# Antibody mutations at the interface with YhcF

The target is the DNA-binding transcriptional regulator YhcF (GntR family) from Erysipelotrichales.

Target sequence: MNDFHANTPIYLQVMDDIKMQIMNGTLKPGDKLPSVRELASTLEVNPNTIQRAFVELEREGFMRTERAVGRFVADNQALIDECRDKQIKKIITLFIEQMQQLGISKEEILQYLKEDDYGRINSYSELK

Starting antibody Fv, with heavy (HC) and light (LC) chains each numbered sequentially: VH: QVQLVQSGAEVKKPGASVKVSCKASGYTFTTYHMHWVRQAPGQGLEWMGYILALFGVAKYNEKFRGKATMTSDTSASTAYMELSSLRSDDTAVYYCARNDQDGMYLDYWGQGTTVTVSS VL: DIVMTQSPSTLSASVGDRVTITCKASQDIDNLLAWYQQKPGKAPKLLISDASSLQSGVPSRFSGSGSGTEFTLTISSLQPDDFATYFCQQSKSSPLTFGQGTKLEIK

Folding the sequences together gives this model.
């Protein structure tokens, strides 16, 4: 995460990146995060931006604070599973809508998915 | 227990490059900065920069910009530092070290990798 | 860049002595200073963070003090194991910088 999009508040982008890493298991329950000061310096953003992201992540249940120790990924597997499921359904819905715009039936979509590994990409330059 | 294990000593000719590795264990690799520090023979310590895998960000001491490249492999819990266009004054011990997440204080260090550049 | 200057460069002392090493910053670094111990052929070891906070497992004979631009490391009763080179390091701003080192030699 080296660049921020101009159209979205920076604190939301920080939150979304952390939530994605929690959902995909890169960040695990109990993992300690860098301080607000360290992250703000690393990402070259205002400390208040990181503070706001952390406050909102804690409010949503993804993080917890241990006073005088630091901030940690919360042990809330039910929330993580629910968030992952919602994200998966959102992606599938968008995919189906785009395929239907091409005039492809649900049955045809299923057939394409059975016959090939469409997830394969030859180089990382194609991912953006 | 936290452990940082670096790759072995290297002898290189001027103009070559070298890639030093630092394998971390005993903690969550991605959420701690990994720093690189060099020490020329008989000299003090010189901070080169760090990488934070959590956000994929590397920061360099300007003195080493263009000389050093810091990368990481999260699946292997390993940080790398590559030095390019080696010169004899790049001869040094190169350390990896992590900070303690409350400040840029280097609480665990690798054993060091000696890089010798000779004609 | 913030320049860290240590004094003395070399210090000779006997077991049991009280020794003091000074570190001066070229500008105000609040309390954002660490002390490291390095023995020959070994990596540095963090002793003190935030000018005065002793790291876990560091003997209580080590202490640090100071703020702003002047800092001290004190060993209250020197032991044979304390023979080493000591470095200060500021963490206020990038690039992180170290003092040039103080070599502590036992008489």

Every structure and effect described here comes from computational prediction rather than measurement.

1. Problem: Is LC p.Leu32Asp an upgrade over the starting design for predicted binding? Solution: Yes, it is an upgrade, and this candidate becomes the current lead. In CDR-L1, leucine only grazes target Arg37, whereas aspartate forms a salt bridge with it. Pairing that positive charge probably explains the gain, which comes even though HC Asn99 loses its hydrogen bond to target Glu38.

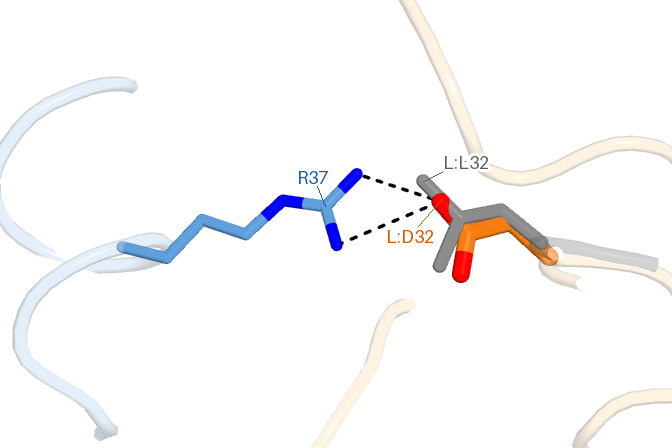
LC p.Leu32Asp beside target Arg37, with the old side chain gray, the new one orange and the target residue blue. In every panel, a dashed line is a polar contact in that particular model; the description keeps to bonds found in a majority of the models.

2. Problem: Is predicted binding preserved, improved or reduced following HC p.Met104Phe? Solution: Improved, and the mutation is kept. Both side chains rest against target Glu38 from CDR-H3. Elsewhere, HC Asn99 and the HC Asp102 backbone gain hydrogen bonds to that glutamate, and HC Thr30 meets target Thr26. The stiffer aromatic side chain may help seat the loop.

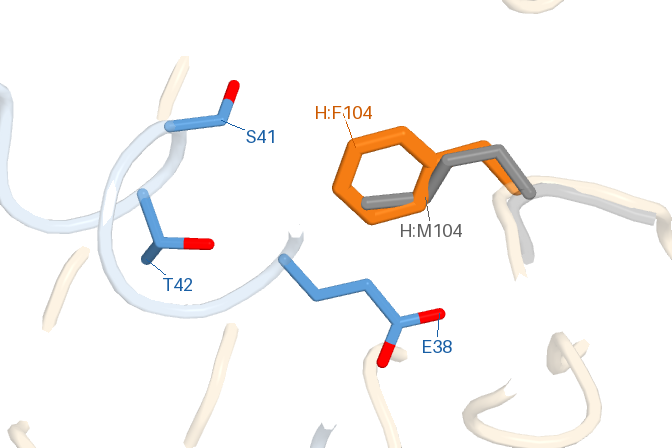
HC p.Met104Phe with target Glu38, Ser41 and Thr42.

3. Problem: Is any binding penalty predicted from HC p.Gly56Asn? Solution: None, and no bonus either, so the current lead stands. This CDR-H2 glycine has no stable contact with the target, and asparagine merely brushes target Met1, probably too lightly to matter.

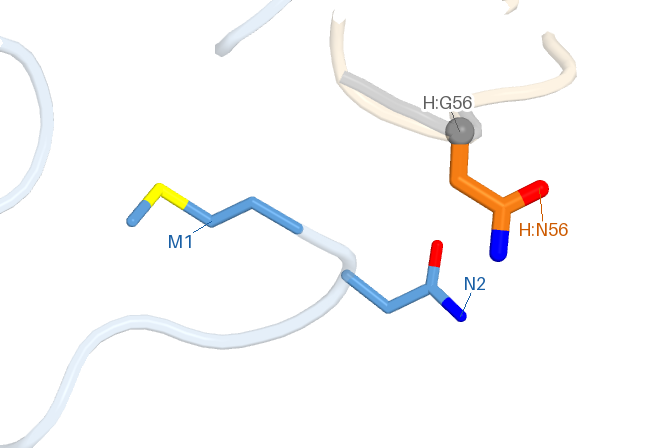
HC p.Gly56Asn with target Met1 and Asn2.

4. Problem: What does HC p.Thr28Tyr + p.Leu52Phe do to predicted affinity? Solution: It reduces it sharply, and both mutations are dropped. In CDR-H1, tyrosine still touches target Asp31 but lacks threonine's hydrogen bond to it. In CDR-H2, phenylalanine extends leucine's contact with target Thr42 to Pro34 and Leu39, while HC Leu54 loses target Pro34 and HC Phe55 loses target Val14. The missing bond or crowding of the loop could be responsible, but the pair does not separate them.

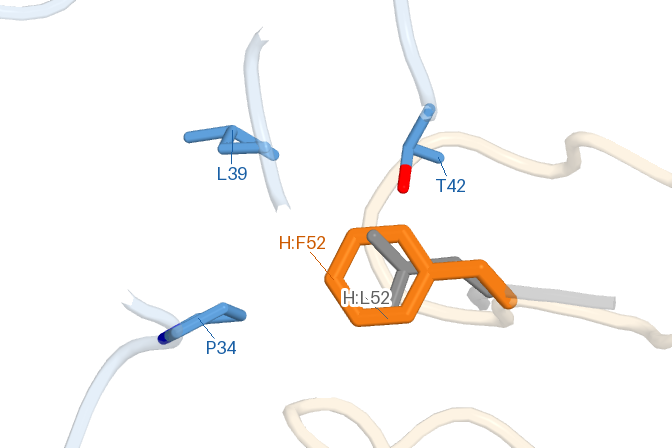
HC p.Leu52Phe with target Pro34, Leu39 and Thr42.

5. Problem: Is HC p.Gly103Lys an upgrade over the current lead for modelled binding? Solution: Yes, and it is carried forward. The CDR-H3 glycine's backbone hydrogen bond to target Glu38 gives way to a lysine lying against target Arg37, despite their like charges. The HC Gln101 backbone gains hydrogen bonds to target Ser35 and Glu38. These bonds and the new packing may outweigh the repulsion.

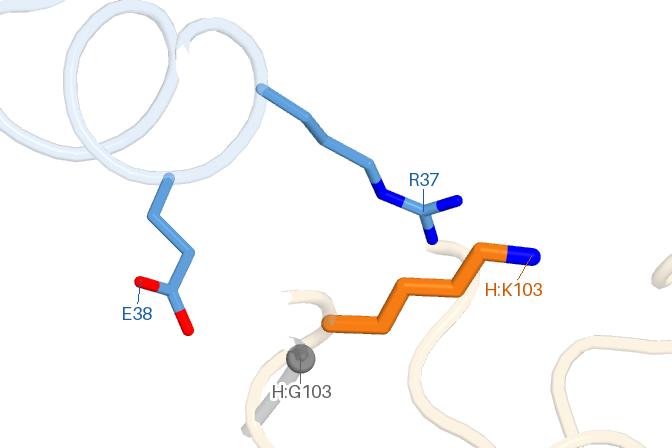
HC p.Gly103Lys with target Arg37 and Glu38.

6. Problem: Is computed binding preserved, improved or reduced when HC p.Gly56Asn is made in this new lead? Solution: Preserved, and glycine stays. Neither residue holds a contact with the target, which again suggests a peripheral position.

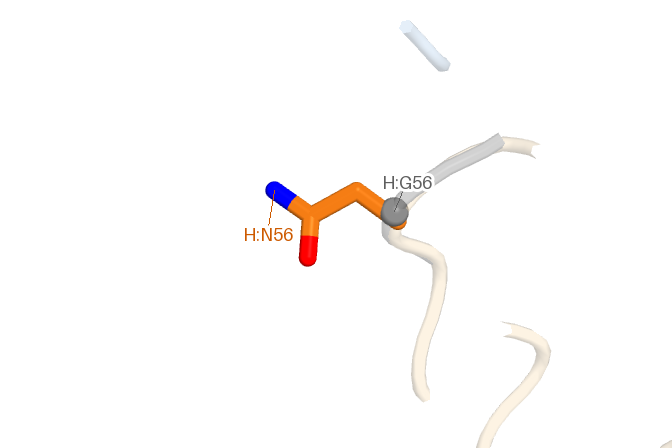
HC p.Gly56Asn, with no target residue near enough to be drawn.

7. Problem: Does HC p.Asp102Glu carry any predicted binding penalty? Solution: None, but no bonus, so the current lead is unchanged. Both CDR-H3 residues hydrogen-bond through their backbone to target Ser35 and Glu38. The longer glutamate adds a salt bridge to target Lys32, and the HC Lys103 backbone gains a bond to target Glu38. The contacts do not explain why these additions bring no benefit.

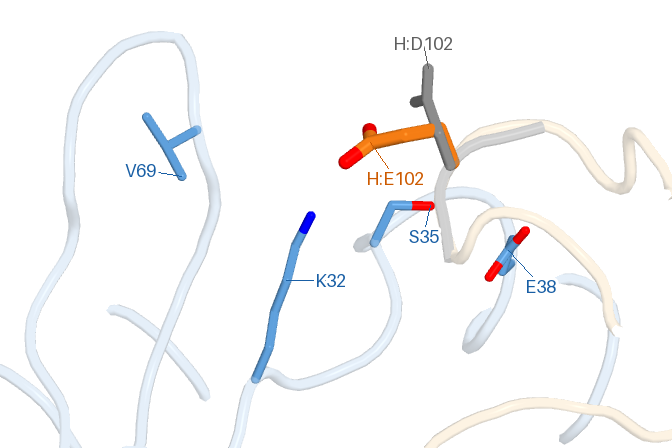
HC p.Asp102Glu with target Lys32, Ser35, Glu38 and Val69.

8. Problem: What does HC p.Phe55Tyr + p.Phe104Lys do to expected affinity? Solution: It lowers it greatly, and the candidate is set aside. In CDR-H2, HC Tyr55 gains a hydrogen bond to the target Val14 backbone but loses phenylalanine's contact with target Ile18. HC Lys104 forms a salt bridge with target Glu38, giving up a backbone bond to it and packing against target Glu38 and Ser41. HC Tyr50 also loses its hydrogen bond to target Thr42. Both mutations trade packing for polar contacts, and either could be costly.

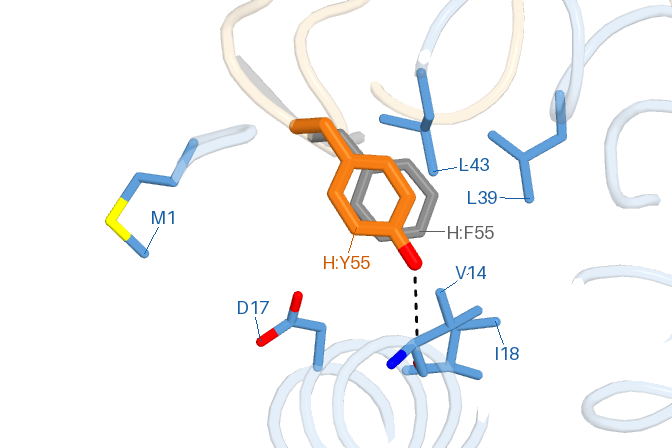
HC p.Phe55Tyr with target Val14, Asp17, Ile18, Leu39 and Leu43.

9. Problem: Is HC p.His33Arg an upgrade over the current lead for predicted binding? Solution: No, it is a large downgrade, and histidine stays. This CDR-H1 histidine hydrogen-bonds to target Thr42. The longer, charged arginine may not fit there, but it cannot be placed reliably, so its contacts are unknown.

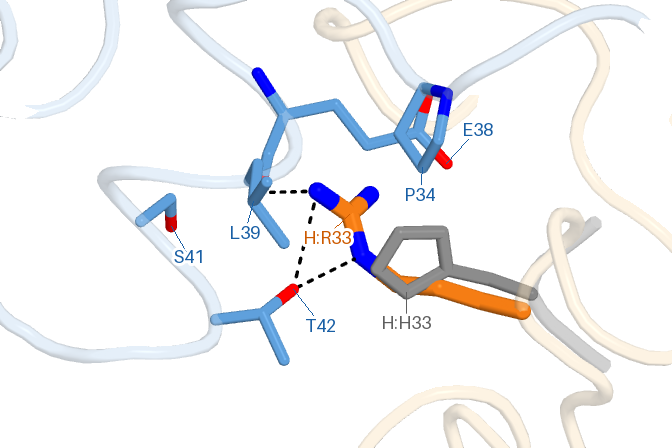
HC p.His33Arg with target Pro34, Glu38, Leu39, Ser41 and Thr42.

10. Problem: Is modelled binding preserved, improved or reduced following HC p.Asn99Ile + p.Phe104Leu? Solution: Greatly reduced, so neither is kept. In the current lead, both CDR-H3 residues hydrogen-bond to target Glu38, HC Phe104 through its backbone while it packs against target Glu38 and Ser41. Isoleucine has no polar side-chain group and leucine offers less surface. Either might matter, but the new arrangement is too uncertain to assign a cause.

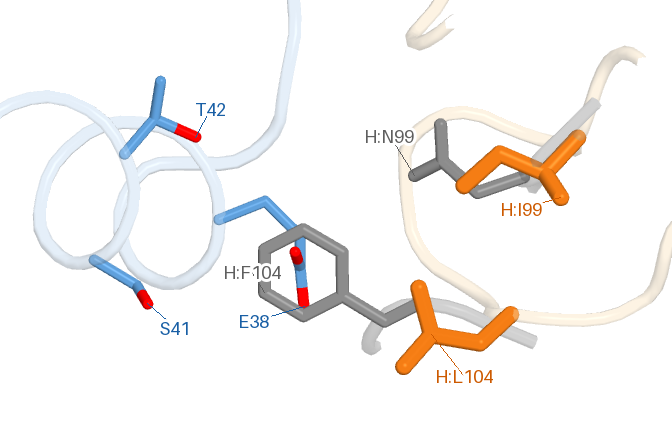
HC p.Asn99Ile + p.Phe104Leu with target Glu38, Ser41 and Thr42.

11. Problem: Is any binding penalty expected from HC p.Phe55Met? Solution: Neither a penalty nor a bonus, and phenylalanine remains. Methionine keeps the contacts with target Ile18, Leu39 and Leu43, loses target Asp17, and adds packing and a backbone hydrogen bond with target Met1. A flexible nonpolar chain apparently covers this patch about as well as a ring.

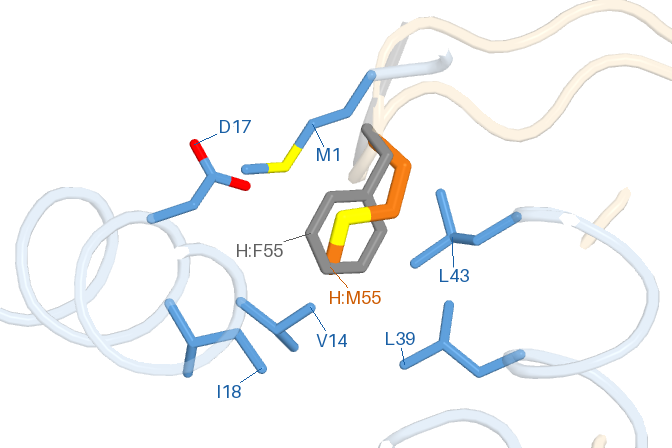
HC p.Phe55Met with target Met1, Asp17, Ile18, Leu39 and Leu43.

12. Problem: What does HC p.Phe55Tyr alone do to predicted affinity? Solution: It reduces it sharply, and the current lead stands. Tyrosine again bonds to the target Val14 backbone and loses target Ile18. Placing a hydroxyl in this largely hydrophobic patch probably costs more than the bond repays. This mutation could account for the loss in candidate 8, leaving the separate effect of HC Lys104 unknown.

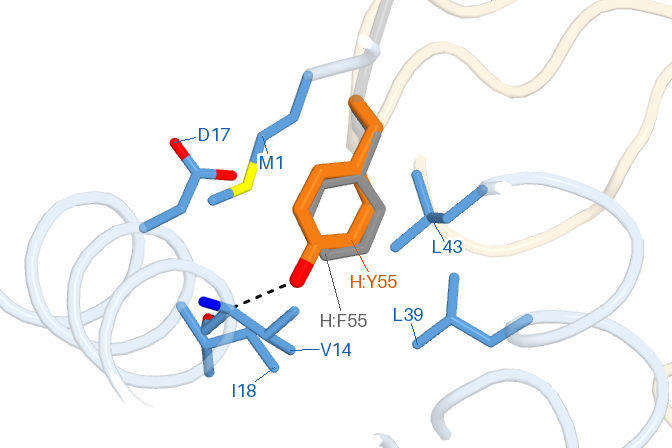
HC p.Phe55Tyr with target Val14, Asp17, Ile18, Leu39 and Leu43.

13. Problem: Is HC p.Thr31Ile an upgrade over the current lead for computed binding? Solution: No, it is a downgrade and is dropped. In CDR-H1, threonine hydrogen-bonds to the target Lys32 backbone, while isoleucine only leans on target Asp31 and Lys32. HC Leu52 and Leu54 also lose touch with target Pro34. The added packing seems a poor substitute for the hydroxyl's bond.

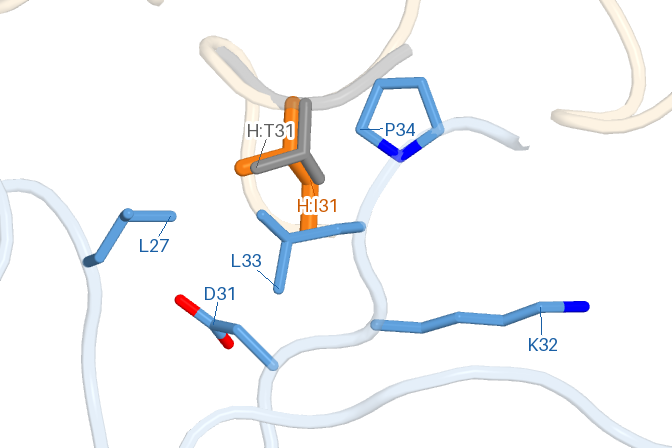
HC p.Thr31Ile with target Leu27, Asp31, Lys32, Leu33 and Pro34.

14. Problem: Is predicted binding preserved, improved or reduced following HC p.Leu52Phe + p.Phe55Leu? Solution: Reduced, and neither is kept. HC Phe52 adds target Leu39 to the existing contacts with target Pro34 and Thr42. HC Leu55 keeps target Leu43 and gains Met1, but loses target Asp17, Ile18 and Leu39. Poorer coverage of the hydrophobic patch is a plausible cause, though neither mutation is tested alone.

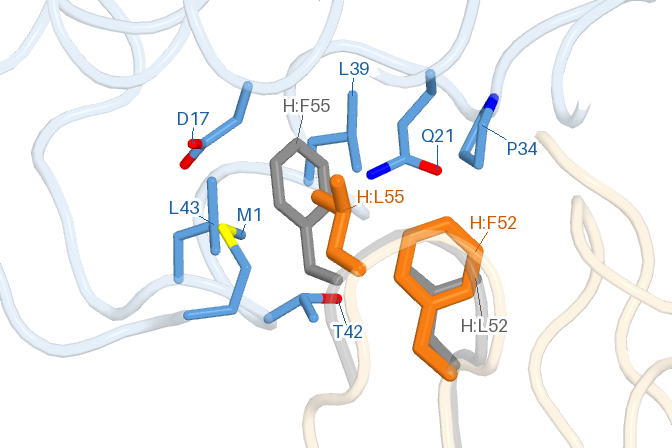
HC p.Leu52Phe + p.Phe55Leu with target Met1, Pro34, Leu39, Thr42 and Leu43.

15. Problem: Is any binding penalty predicted from HC p.Thr30Pro + p.Asn99Asp? Solution: None; it is a bonus, and this candidate becomes the current lead. In CDR-H1, proline sits against target Thr26, which threonine hardly reaches. HC Asp99 replaces a hydrogen bond to target Glu38 with a nearby like charge, yet HC His33 gains packing and a hydrogen bond with that glutamate. Proline's packing or the rearranged bonding may explain the gain, and neither mutation can take sole credit.

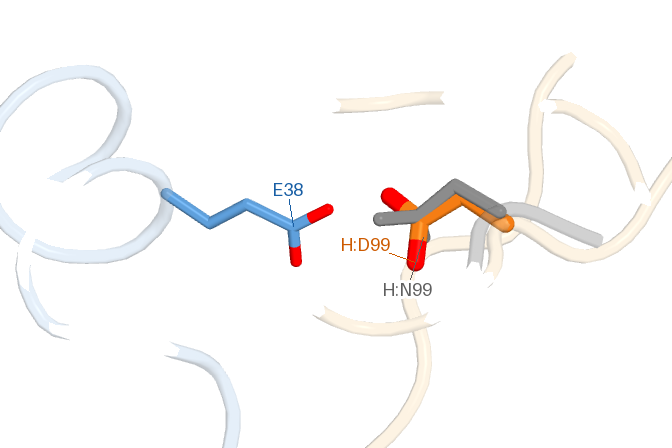
HC p.Asn99Asp with target Glu38.

Candidate 15 is the best overall, carrying LC p.Leu32Asp and HC p.Thr30Pro + p.Asn99Asp + p.Gly103Lys + p.Met104Phe. Its predicted binding is far better than the starting design's, and its interface is modelled with moderate confidence.

Final sequence: VH: QVQLVQSGAEVKKPGASVKVSCKASGYTFPTYHMHWVRQAPGQGLEWMGYILALFGVAKYNEKFRGKATMTSDTSASTAYMELSSLRSDDTAVYYCARDDQDKFYLDYWGQGTTVTVSS VL: DIVMTQSPSTLSASVGDRVTITCKASQDIDNDLAWYQQKPGKAPKLLISDASSLQSGVPSRFSGSGSGTEFTLTISSLQPDDFATYFCQQSKSSPLTFGQGTKLEIK

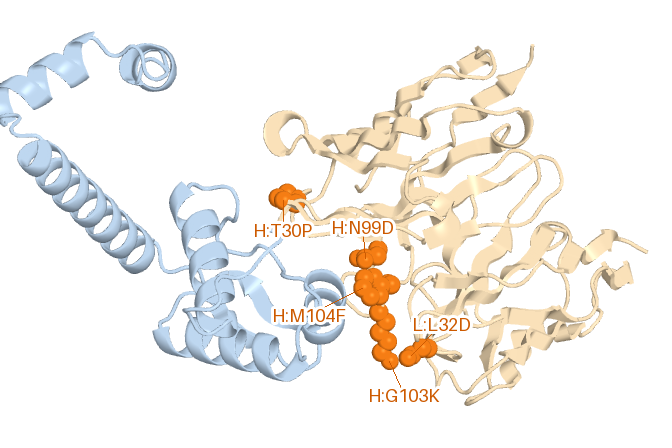
The whole final complex, with the target pale blue, the binder pale orange and side chains that differ from the start as orange spheres.

Against this target, the predictions favor phenylalanine or methionine at HC 55 to cover target Ile18, Leu39 and Leu43, aspartate at LC 32 to pair with target Arg37, and lysine at HC 103 to lie alongside it. They favor phenylalanine at HC 104 against target Glu38, within a CDR-H3 whose backbone bonds to target Ser35 and Glu38. They also support keeping the hydrogen-bonding HC Thr31 and His33, which engage target Lys32 and Thr42 respectively. HC Pro30 and Asp99 are supported only as a pair.

The predictions disfavor tyrosine at HC 55, arginine at HC 33 and isoleucine at HC 31. Both pairs containing HC Phe52 also lose ground, as does HC Ile99 with Leu104. Charge alone is an unreliable guide here, since an added salt bridge can leave predicted binding unchanged and the best candidate tolerates like charges beside target Arg37 and Glu38.